# Fitting an antibody to a charged helical surface on GemA

How does an antibody grip a surface crowded with arginine and lysine? Their charged tips are already well served by water, their long stems are greasy, and at this site they are mixed with aspartates and nonpolar side chains. The target is a phage protein of the GemA/Gp16 family from Edwardsiella tarda, possibly a single domain of it.

Target sequence: MRSNAIKLIHVARRTLGLDDETYRAMLATVIPGKSSCRDMSLQELKKVINALEDKGFIVKAAKRPRRMTS

Starting antibody Fv: VH: QVQLKQSGPGLVQPSQSLSITCTVSGFSLTSYEVHWVRQSPGKGLEWLGVIAISGTTEYNTPFTSRLSINKDNSKSQVFFKMNSLQSNDTAIYYCARISGYDDGGLDYWGQGTLVTVSA VL: DILLTQSPVILSVSPGERVSFSCRASQSVLDILHWYQQRTNGSPRLLIKYATQSVSGIPSRFSGSGSGTDFTLSINSVESEDIADYYCQQTLDDPLTFGAGTKLELK

Predicted complex (target, then binder):
């Protein structure tokens, strides 16, 4: 799902500590002409996730559990 | 200085449309998204939608059938239109700039437009 | 939708006191939570971004803490200009949602 990919990207950039300028430059490098996830297709978002993984982001560690008490 | 200035308050009859123009200065609509939020006694602060730098829009689900956001980058204007207003749409409507990220805070807000829908 | 529950509804304090505002999320929002001040007849003003990060132009007496589901805004020494409503907001998941607010009053 596209929304899940965007959430994962935000988790990754927060975990990696990317400031806004570095993050936007990374997006524009990975997807030329685009600097916001909101403007990307699912295929483009997957390329961004791969780039974040190359920087050391671990996908399974980024997933947050839901509340256990529900 | 970053500013968002909204068109003035409105009295709207039931079933009619609301139009608000948000004129921005101190930043470019090609570099920042603009969000719309309203504030009412019944629901408090409520996110309505966003127009991205590309012009792509996303709307909160209850509003998708009656909300339209557009912009003119060269005039630094964002246009908000909502159709079929009812009394529970009475609120203060705000445009606001997001701080760089899709998940950032809204760092500059318009002055608000009080919209009253007659009962 | 992610529900943000703010407590208490009203805080009444004397000038110079430390106060804390609580915001609890119905599910984890990581640190993707922001705090706003709204004075009477004013627009919201961003105070704290990403749970803990300072915002340019905001007095240093404002600070934020927490992550996941439990968040706190603190004013370490309340001033009369701090009389306002305070809101939390999450921006992790659509729709973006706000808490119902906490009103700060001075005694």
């Amino acid at each position: 799902m596209r929304s899940n990919a965007i959430k994962l990207i935000h988790v990754a950039r927060r975990t990696l500590g990317l400031d806004d300028e570095t993050y936007r430059a990374m997006l524009a490098t990975v997807i030329p002409g685009k600097s916001s996830c909101r403007d990307m297709s699912l295929q483009e978002l997957k390329k961004v996730i791969n780039a974040l993984e190359d920087k050391g982001f671990i996908v399974k560690a980024a997933k947050r559990p839901r509340r256990m008490t529900s | 200085q970053v500013q968002l200035k909204q068109s003035g308050p409105g009295l709207v009859q039931p079933s009619q449309s609301l139009s608000i123009t948000c004129t921005v200065s101190g930043f470019s609509l090609t570099s920042y998204e603009v969000h719309w939020v309203r504030q009412s006694p019944g629901k408090g602060l409520e996110w309505l939608g966003v127009i991205a730098i590309s012009g792509t829009t996303e709307y909160n689900t209850p509003f998708t059938s009656r909300l339209s956001i557009n912009k003119d980058n060269s005039k630094s204007q964002v246009f908000f239109k909502m159709n079929s207003l009812q009394s529970n749409d009475t609120a203060i409507y705000y445009c606001a700039r997001i701080s760089g990220y899709d998940d950032g805070g809204l760092d500059y807000w318009g002055q608000g437009t009080l919209v009253t829908v007659s009962a | 939708d992610i529900l943000l529950t703010q407590s208490p509804v009203i805080l009444s304090v004397s000038p110079g006191e430390r106060v804390s505002f609580s915001c609890r999320a119905s599910q984890s929002v990581l640190d993707i939570l922001h705090w706003y001040q709204q004075r009477t007849n004013g627009s919201p003003r961003l105070l704290i971004k990403y749970a803990t990060q300072s915002v340019s132009g905001i007095p240093s007496r404002f600070s934020g803490s927490g992550s996941g589901t439990d968040f706190t805004l603190s004013i370490n020494s309340v001033e009369s200009e701090d009389i306002a409503d305070y809101y939390c907001q999450q921006t992790l998941d659509d729709p973006l949602t706000f808490g119902a607010g906490t009103k700060l009053e001075l005694k």

All structures and binding outcomes here are computed predictions, unsupported by experiment. Numbering runs sequentially along each chain, not by an antibody scheme. Binder residues are marked heavy or light, and all others belong to the target. Each step alters the running best and is compared with it.

## The rim of the site

Step 1. What follows from heavy p.Gly100Asp / light p.Leu30Phe, in CDR-H3 and CDR-L1?

Result: The design ranks lower. Heavy Gly100 only grazes Asp20, while light Leu30 rests against Val11. Repulsion between acids or crowding by the ring could be responsible, but the variant cannot be placed reliably.

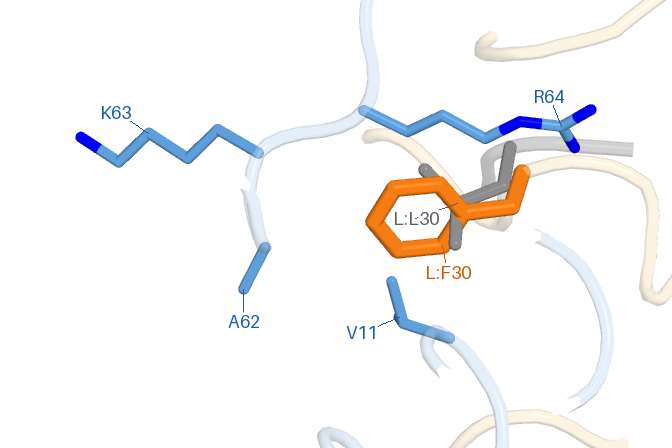
Light p.Leu30Phe near target Val11, with the old side chain gray, the new one orange and target residues blue. Each close-up shows one of several predicted models, with close polar atoms joined by dashes; only those that persist from model to model count as bonds in the text.

Step 2. How does heavy p.Glu33Asp / p.Tyr101Glu, in CDR-H1 and CDR-H3, fare?

Result: The modelled interaction gets weaker, with no dependable geometry. Originally, heavy Glu33 hydrogen-bonds to Ser36 and pairs with Arg38, and heavy Tyr101 lies against Asp20 and Tyr23. The shortened acid may fall out of reach, or the new one may repel Asp20.

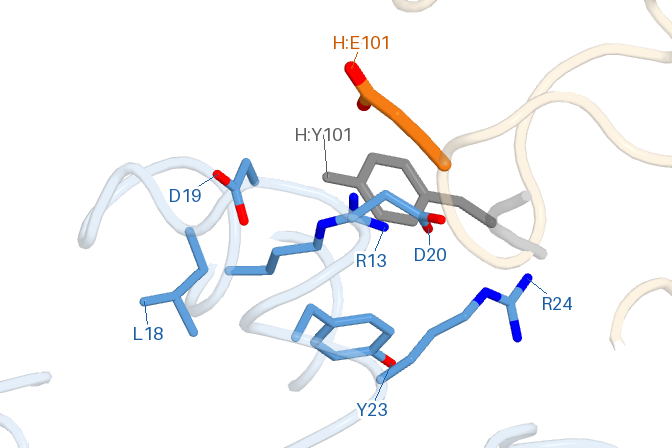
Heavy p.Tyr101Glu with target Arg13, Asp20, Tyr23 and Arg24.

Step 3. What does light p.Tyr50Ser do in CDR-L2?

Result: It is predicted to be harmless, but is not kept. Light Tyr50 hydrogen-bonds to Arg13 and leans on Arg14, which serine scarcely reaches. A new contact between light Ile32 and His10 may compensate.

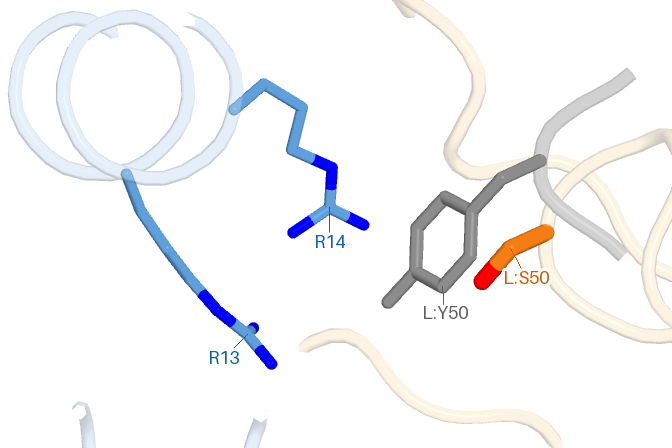
Light p.Tyr50Ser beside target Arg13 and Arg14.

## Around Lys7, Arg38 and Asp39

Step 4. Where does heavy p.Asp102Thr / light p.Leu92Pro, in the two CDR3 loops, rank?

Result: About level, so the starting design stays. Heavy Thr102 meets Arg38 in place of the aspartate's partners, His10, Ser36 and Cys37. Light Pro92 retains Lys7 and adds Ile6. CDR-L1 also engages Lys7, while heavy Glu33 loses its bond to Ser36 and heavy Ser54 its packing against Asp39. Gains and losses seem to cancel.

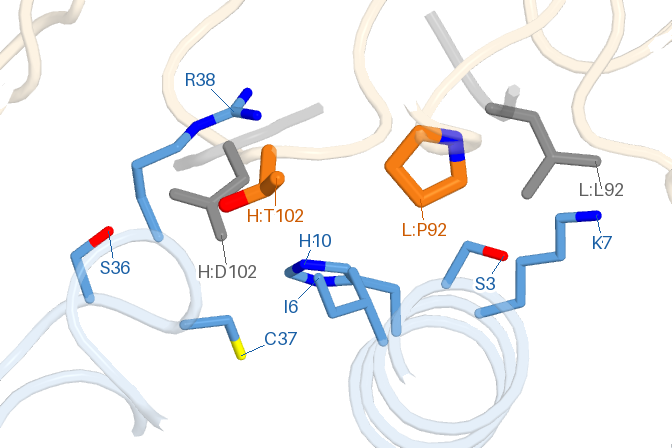
Heavy p.Asp102Thr / light p.Leu92Pro with target Ile6, Lys7, His10 and Arg38.

Step 5. What is the effect of heavy p.Ser54Thr in CDR-H2?

Result: The swap is predicted to be harmful. Heavy Ser54 sits against Asp39 and hydrogen-bonds to it. Threonine retains the hydroxyl, so its extra methyl may be the difficulty, although no trustworthy structure confirms this.

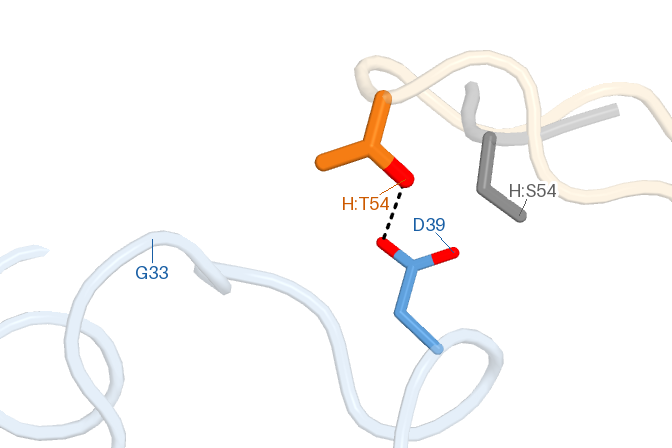
Heavy p.Ser54Thr near target Gly33 and Asp39.

Step 6. What happens with heavy p.Glu58Ala / light p.Asp31Gly, in CDR-H2 and CDR-L1?

Result: This pair ranks lower, and its placement is uncertain. The swaps remove the salt bridges from heavy Glu58 to Arg38 and from light Asp31 to Arg14, leaving little side chain to offer anything else. Either loss could matter.

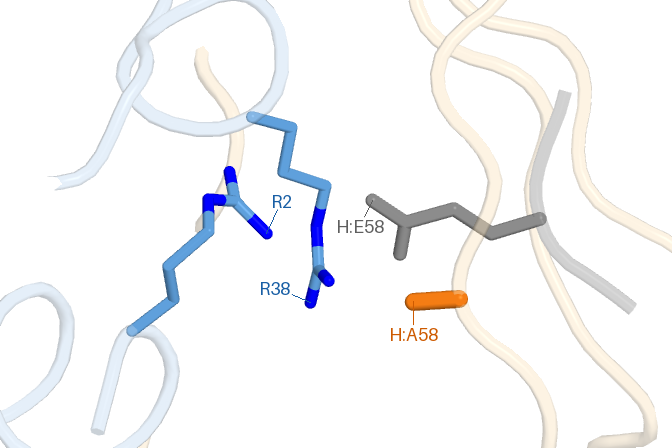
Heavy p.Glu58Ala with target Arg2 and Arg38.

Step 7. How does heavy p.Ala52Glu / light p.Leu92Tyr, in CDR-H2 and CDR-L3, compare?

Result: The modelled interaction weakens. Heavy Ala52 touches Arg38, and light Leu92 touches Lys7. Larger replacements may crowd these contacts, even where the charge looks complementary, but the variant finds no convincing orientation.

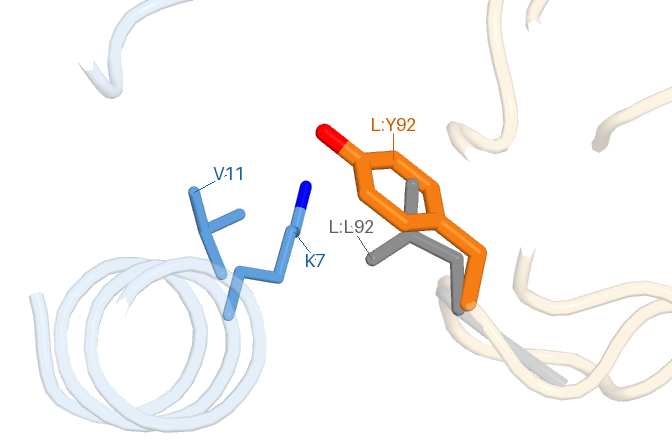
Light p.Leu92Tyr, overlaid on the earlier design's pose, with target Lys7 and Val11.

Step 8. What comes of heavy p.Thr56Asp / p.Tyr101Phe, in CDR-H2 and CDR-H3?

Result: Together they are predicted to be harmful. Heavy Thr56 brushes Arg38 and Asp39, so an acid there could meet repulsion as well as attraction. The ring beside Asp20 and Tyr23 loses its hydroxyl. The resulting structure is too uncertain to point to either swap.

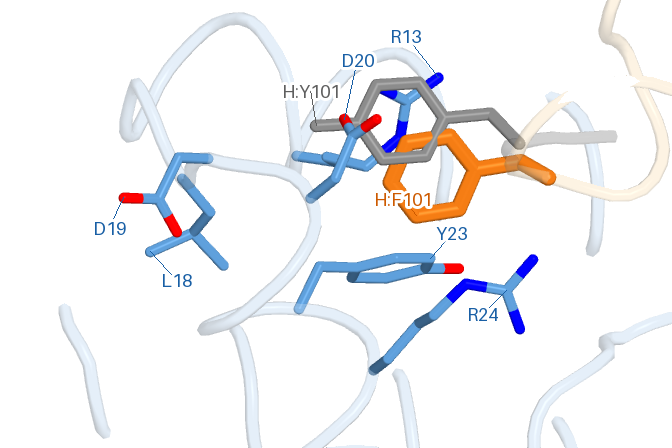
Heavy p.Tyr101Phe among target Arg13, Asp20, Tyr23 and Arg24.

Step 9. And heavy p.Glu58Asp / p.Asp102Asn, in the same loops?

Result: The variant ranks lower. One swap shortens the acid paired with Arg38, and the other neutralizes the residue contacting His10, Ser36 and Cys37. With no reliable arrangement to inspect, the cause remains open.

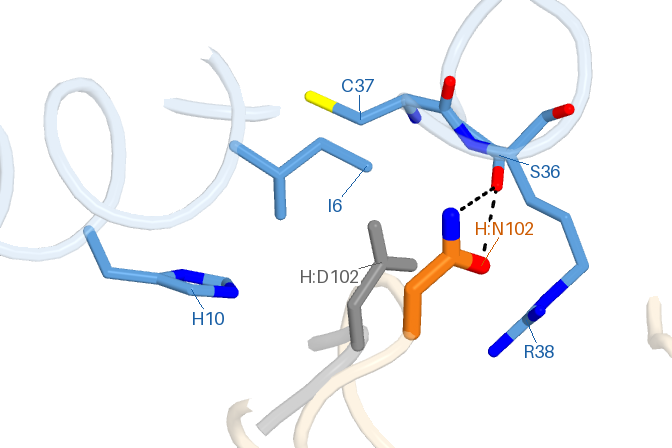
Heavy p.Asp102Asn with target His10, Ser36 and Cys37.

Step 10. What is the effect of heavy p.Ser54Gly in CDR-H2?

Result: The modelled interaction gets stronger, and this becomes the running best. The backbones of heavy Gly54 and heavy Thr56 now hydrogen-bond to Asp39, and heavy Ile53 meets Ser36, although heavy Glu33 loses its bond there. Taken with threonine's result, this suggests that less bulk lets the loop settle around Asp39.

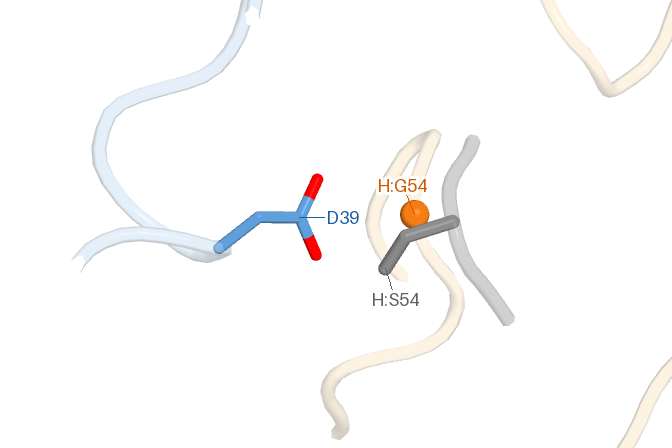
Heavy p.Ser54Gly beside target Asp39.

## The CDR3 loops and the target helices

Step 11. Where does heavy p.Tyr101Phe / p.Asp102Met, within CDR-H3, rank?

Result: Higher, and both swaps carry forward. Just before them, heavy Tyr101 contacts only Asp20, and heavy Asp102 only His10. Afterwards, heavy Phe101 spans Arg13, Asp20 and Tyr23, while heavy Met102 nestles among Ile6, His10, Cys37 and Arg38. Light Ile32 also reaches His10. Flexible, nonpolar methionine plausibly fills this space better than a short acid, though neither swap is tested alone. Phenylalanine's success in this company casts suspicion on heavy Asp56 in step 8.

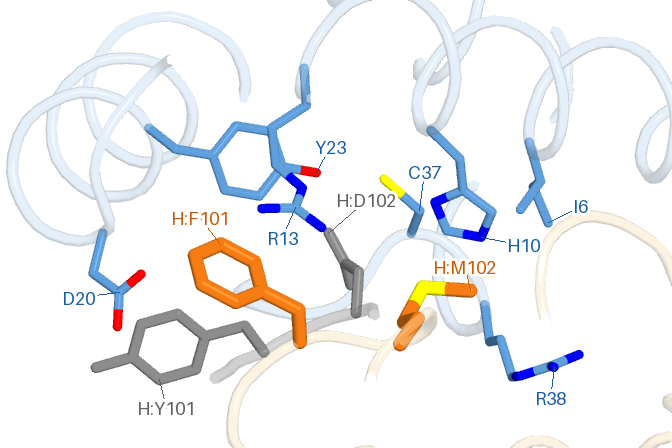
Heavy p.Tyr101Phe / p.Asp102Met with target Ile6, His10, Arg13, Asp20, Tyr23, Cys37 and Arg38.

Step 12. What does light p.Asp93Ile do in CDR-L3?

Result: It is predicted to be harmful. Isoleucine still touches Lys7 but cannot form aspartate's salt bridge, which suggests that the charge matters. Elsewhere, light Leu92 replaces light Ile32 against His10, heavy Ile53 leaves Ser36, and light Tyr50 loses its bond to Arg13.

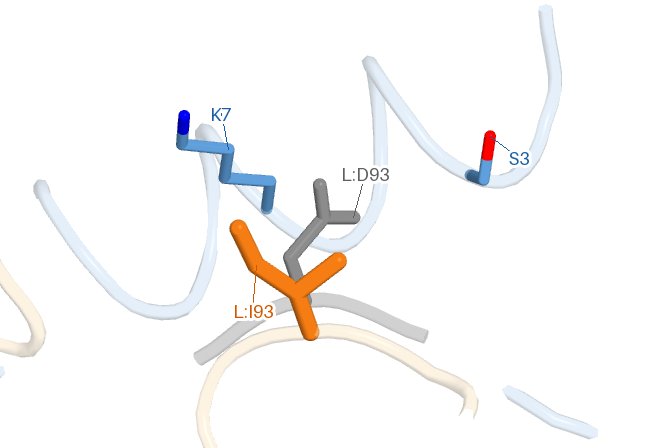
Light p.Asp93Ile near target Ser3 and Lys7.

Step 13. How does heavy p.Gly100Trp / p.Met102Ala, in CDR-H3, fare?

Result: The modelled interaction gets weaker. Heavy Trp100 covers Asp20 and Arg24, where glycine hardly reaches Arg24. However, heavy Ala102 reduces methionine's broad packing to a faint touch on His10, and light Ile32 leaves that histidine too. Added contact at the edge apparently cannot repay a hollowed centre.

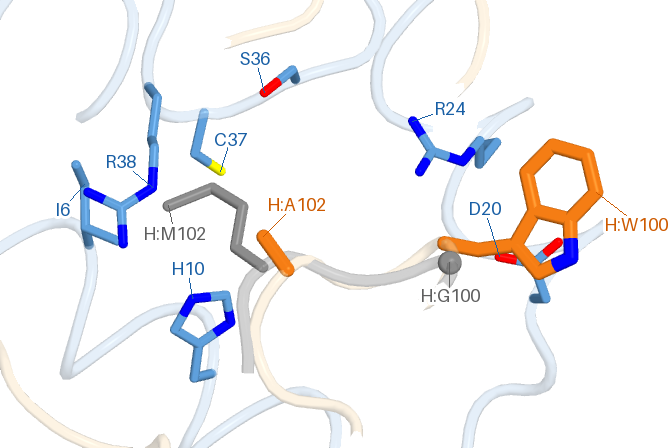
Heavy p.Gly100Trp / p.Met102Ala with target Ile6, His10, Asp20, Arg24, Cys37 and Arg38.

Step 14. What follows from heavy p.Phe101Lys / p.Asp103Pro, in the same loop?

Result: The design ranks lower. Heavy Lys101 contacts Asp20 and Arg24 but gives up Arg13 and Tyr23. Heavy Pro103 keeps His10 without aspartate's salt bridge to Arg13. Heavy Met102 also loses Cys37 and Arg38, and light Tyr50 its bond to Arg13, perhaps because the loop changes shape.

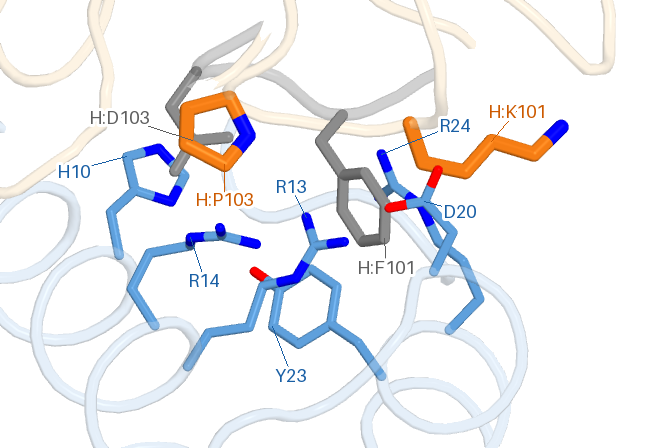
Heavy p.Phe101Lys / p.Asp103Pro with target His10, Arg13, Asp20, Tyr23 and Arg24.

## The flanks of CDR-H2

Step 15. What happens with heavy p.Ile53Asn / p.Glu58Trp?

Result: The pair is predicted to be helpful and is kept. Heavy Asn53 preserves isoleucine's contact with Ser36 and adds a hydrogen bond to Ser35. Heavy Glu58, by now paired with Arg2, gives way to a ring that lies across Arg2, Ser3, Ile6 and Arg38 and hydrogen-bonds to the Arg38 backbone. Heavy Glu33 regains its bond to Ser36, while heavy Ala52 leaves Arg38. Broad packing and new hydrogen bonds seem to outweigh a salt bridge, but each swap's share is unknown.

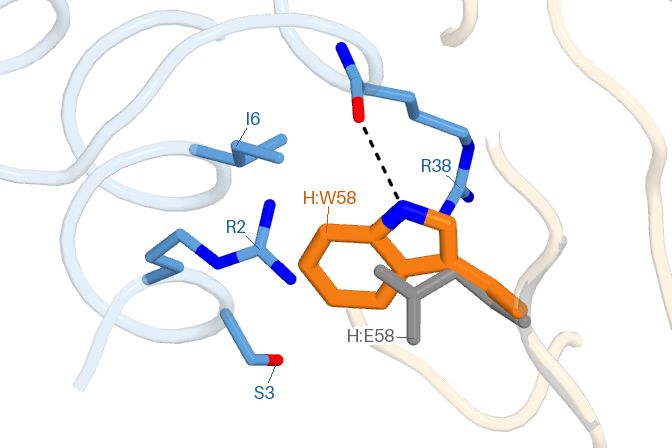
Heavy p.Glu58Trp with target Arg2, Ser3, Ile6 and Arg38.

## The whole interface

The overall best carries heavy p.Ile53Asn / p.Ser54Gly / p.Glu58Trp / p.Tyr101Phe / p.Asp102Met, with the light chain unchanged. It ranks far higher than the start, and its interface is predicted with moderate confidence.

Final sequence: VH: QVQLKQSGPGLVQPSQSLSITCTVSGFSLTSYEVHWVRQSPGKGLEWLGVIANGGTTWYNTPFTSRLSINKDNSKSQVFFKMNSLQSNDTAIYYCARISGFMDGGLDYWGQGTLVTVSA VL: DILLTQSPVILSVSPGERVSFSCRASQSVLDILHWYQQRTNGSPRLLIKYATQSVSGIPSRFSGSGSGTDFTLSINSVESEDIADYYCQQTLDDPLTFGAGTKLELK

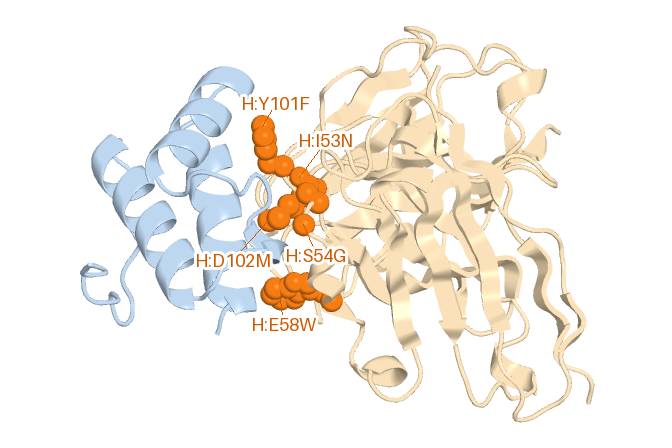
The final complex, with the target pale blue, the binder pale orange and side chains that differ from the start as orange spheres.

The predictions favor nonpolar packing surrounded by well-placed acids. Tryptophan at heavy 58 and methionine at heavy 102 share Ile6 and Arg38, while an aromatic ring at heavy 101 meets Tyr23. Acids at heavy 33 and light 94 pair with Arg38, heavy 103 with Arg13, light 31 with Arg14, and light 93 with Lys7. Near Ser35 and Asp39, the preferred pattern is asparagine at heavy 53, glycine at heavy 54 and threonine at heavy 56. Of these choices, only heavy Gly54 and light Asp93 are supported by single swaps.

The predictions argue against branching at heavy 54 and against removing the charge at light 93. Less certainly, because the swaps come in pairs, they disfavor charge at heavy 101, a tiny side chain at heavy 102, and new acids beside the target's Asp20 or Asp39.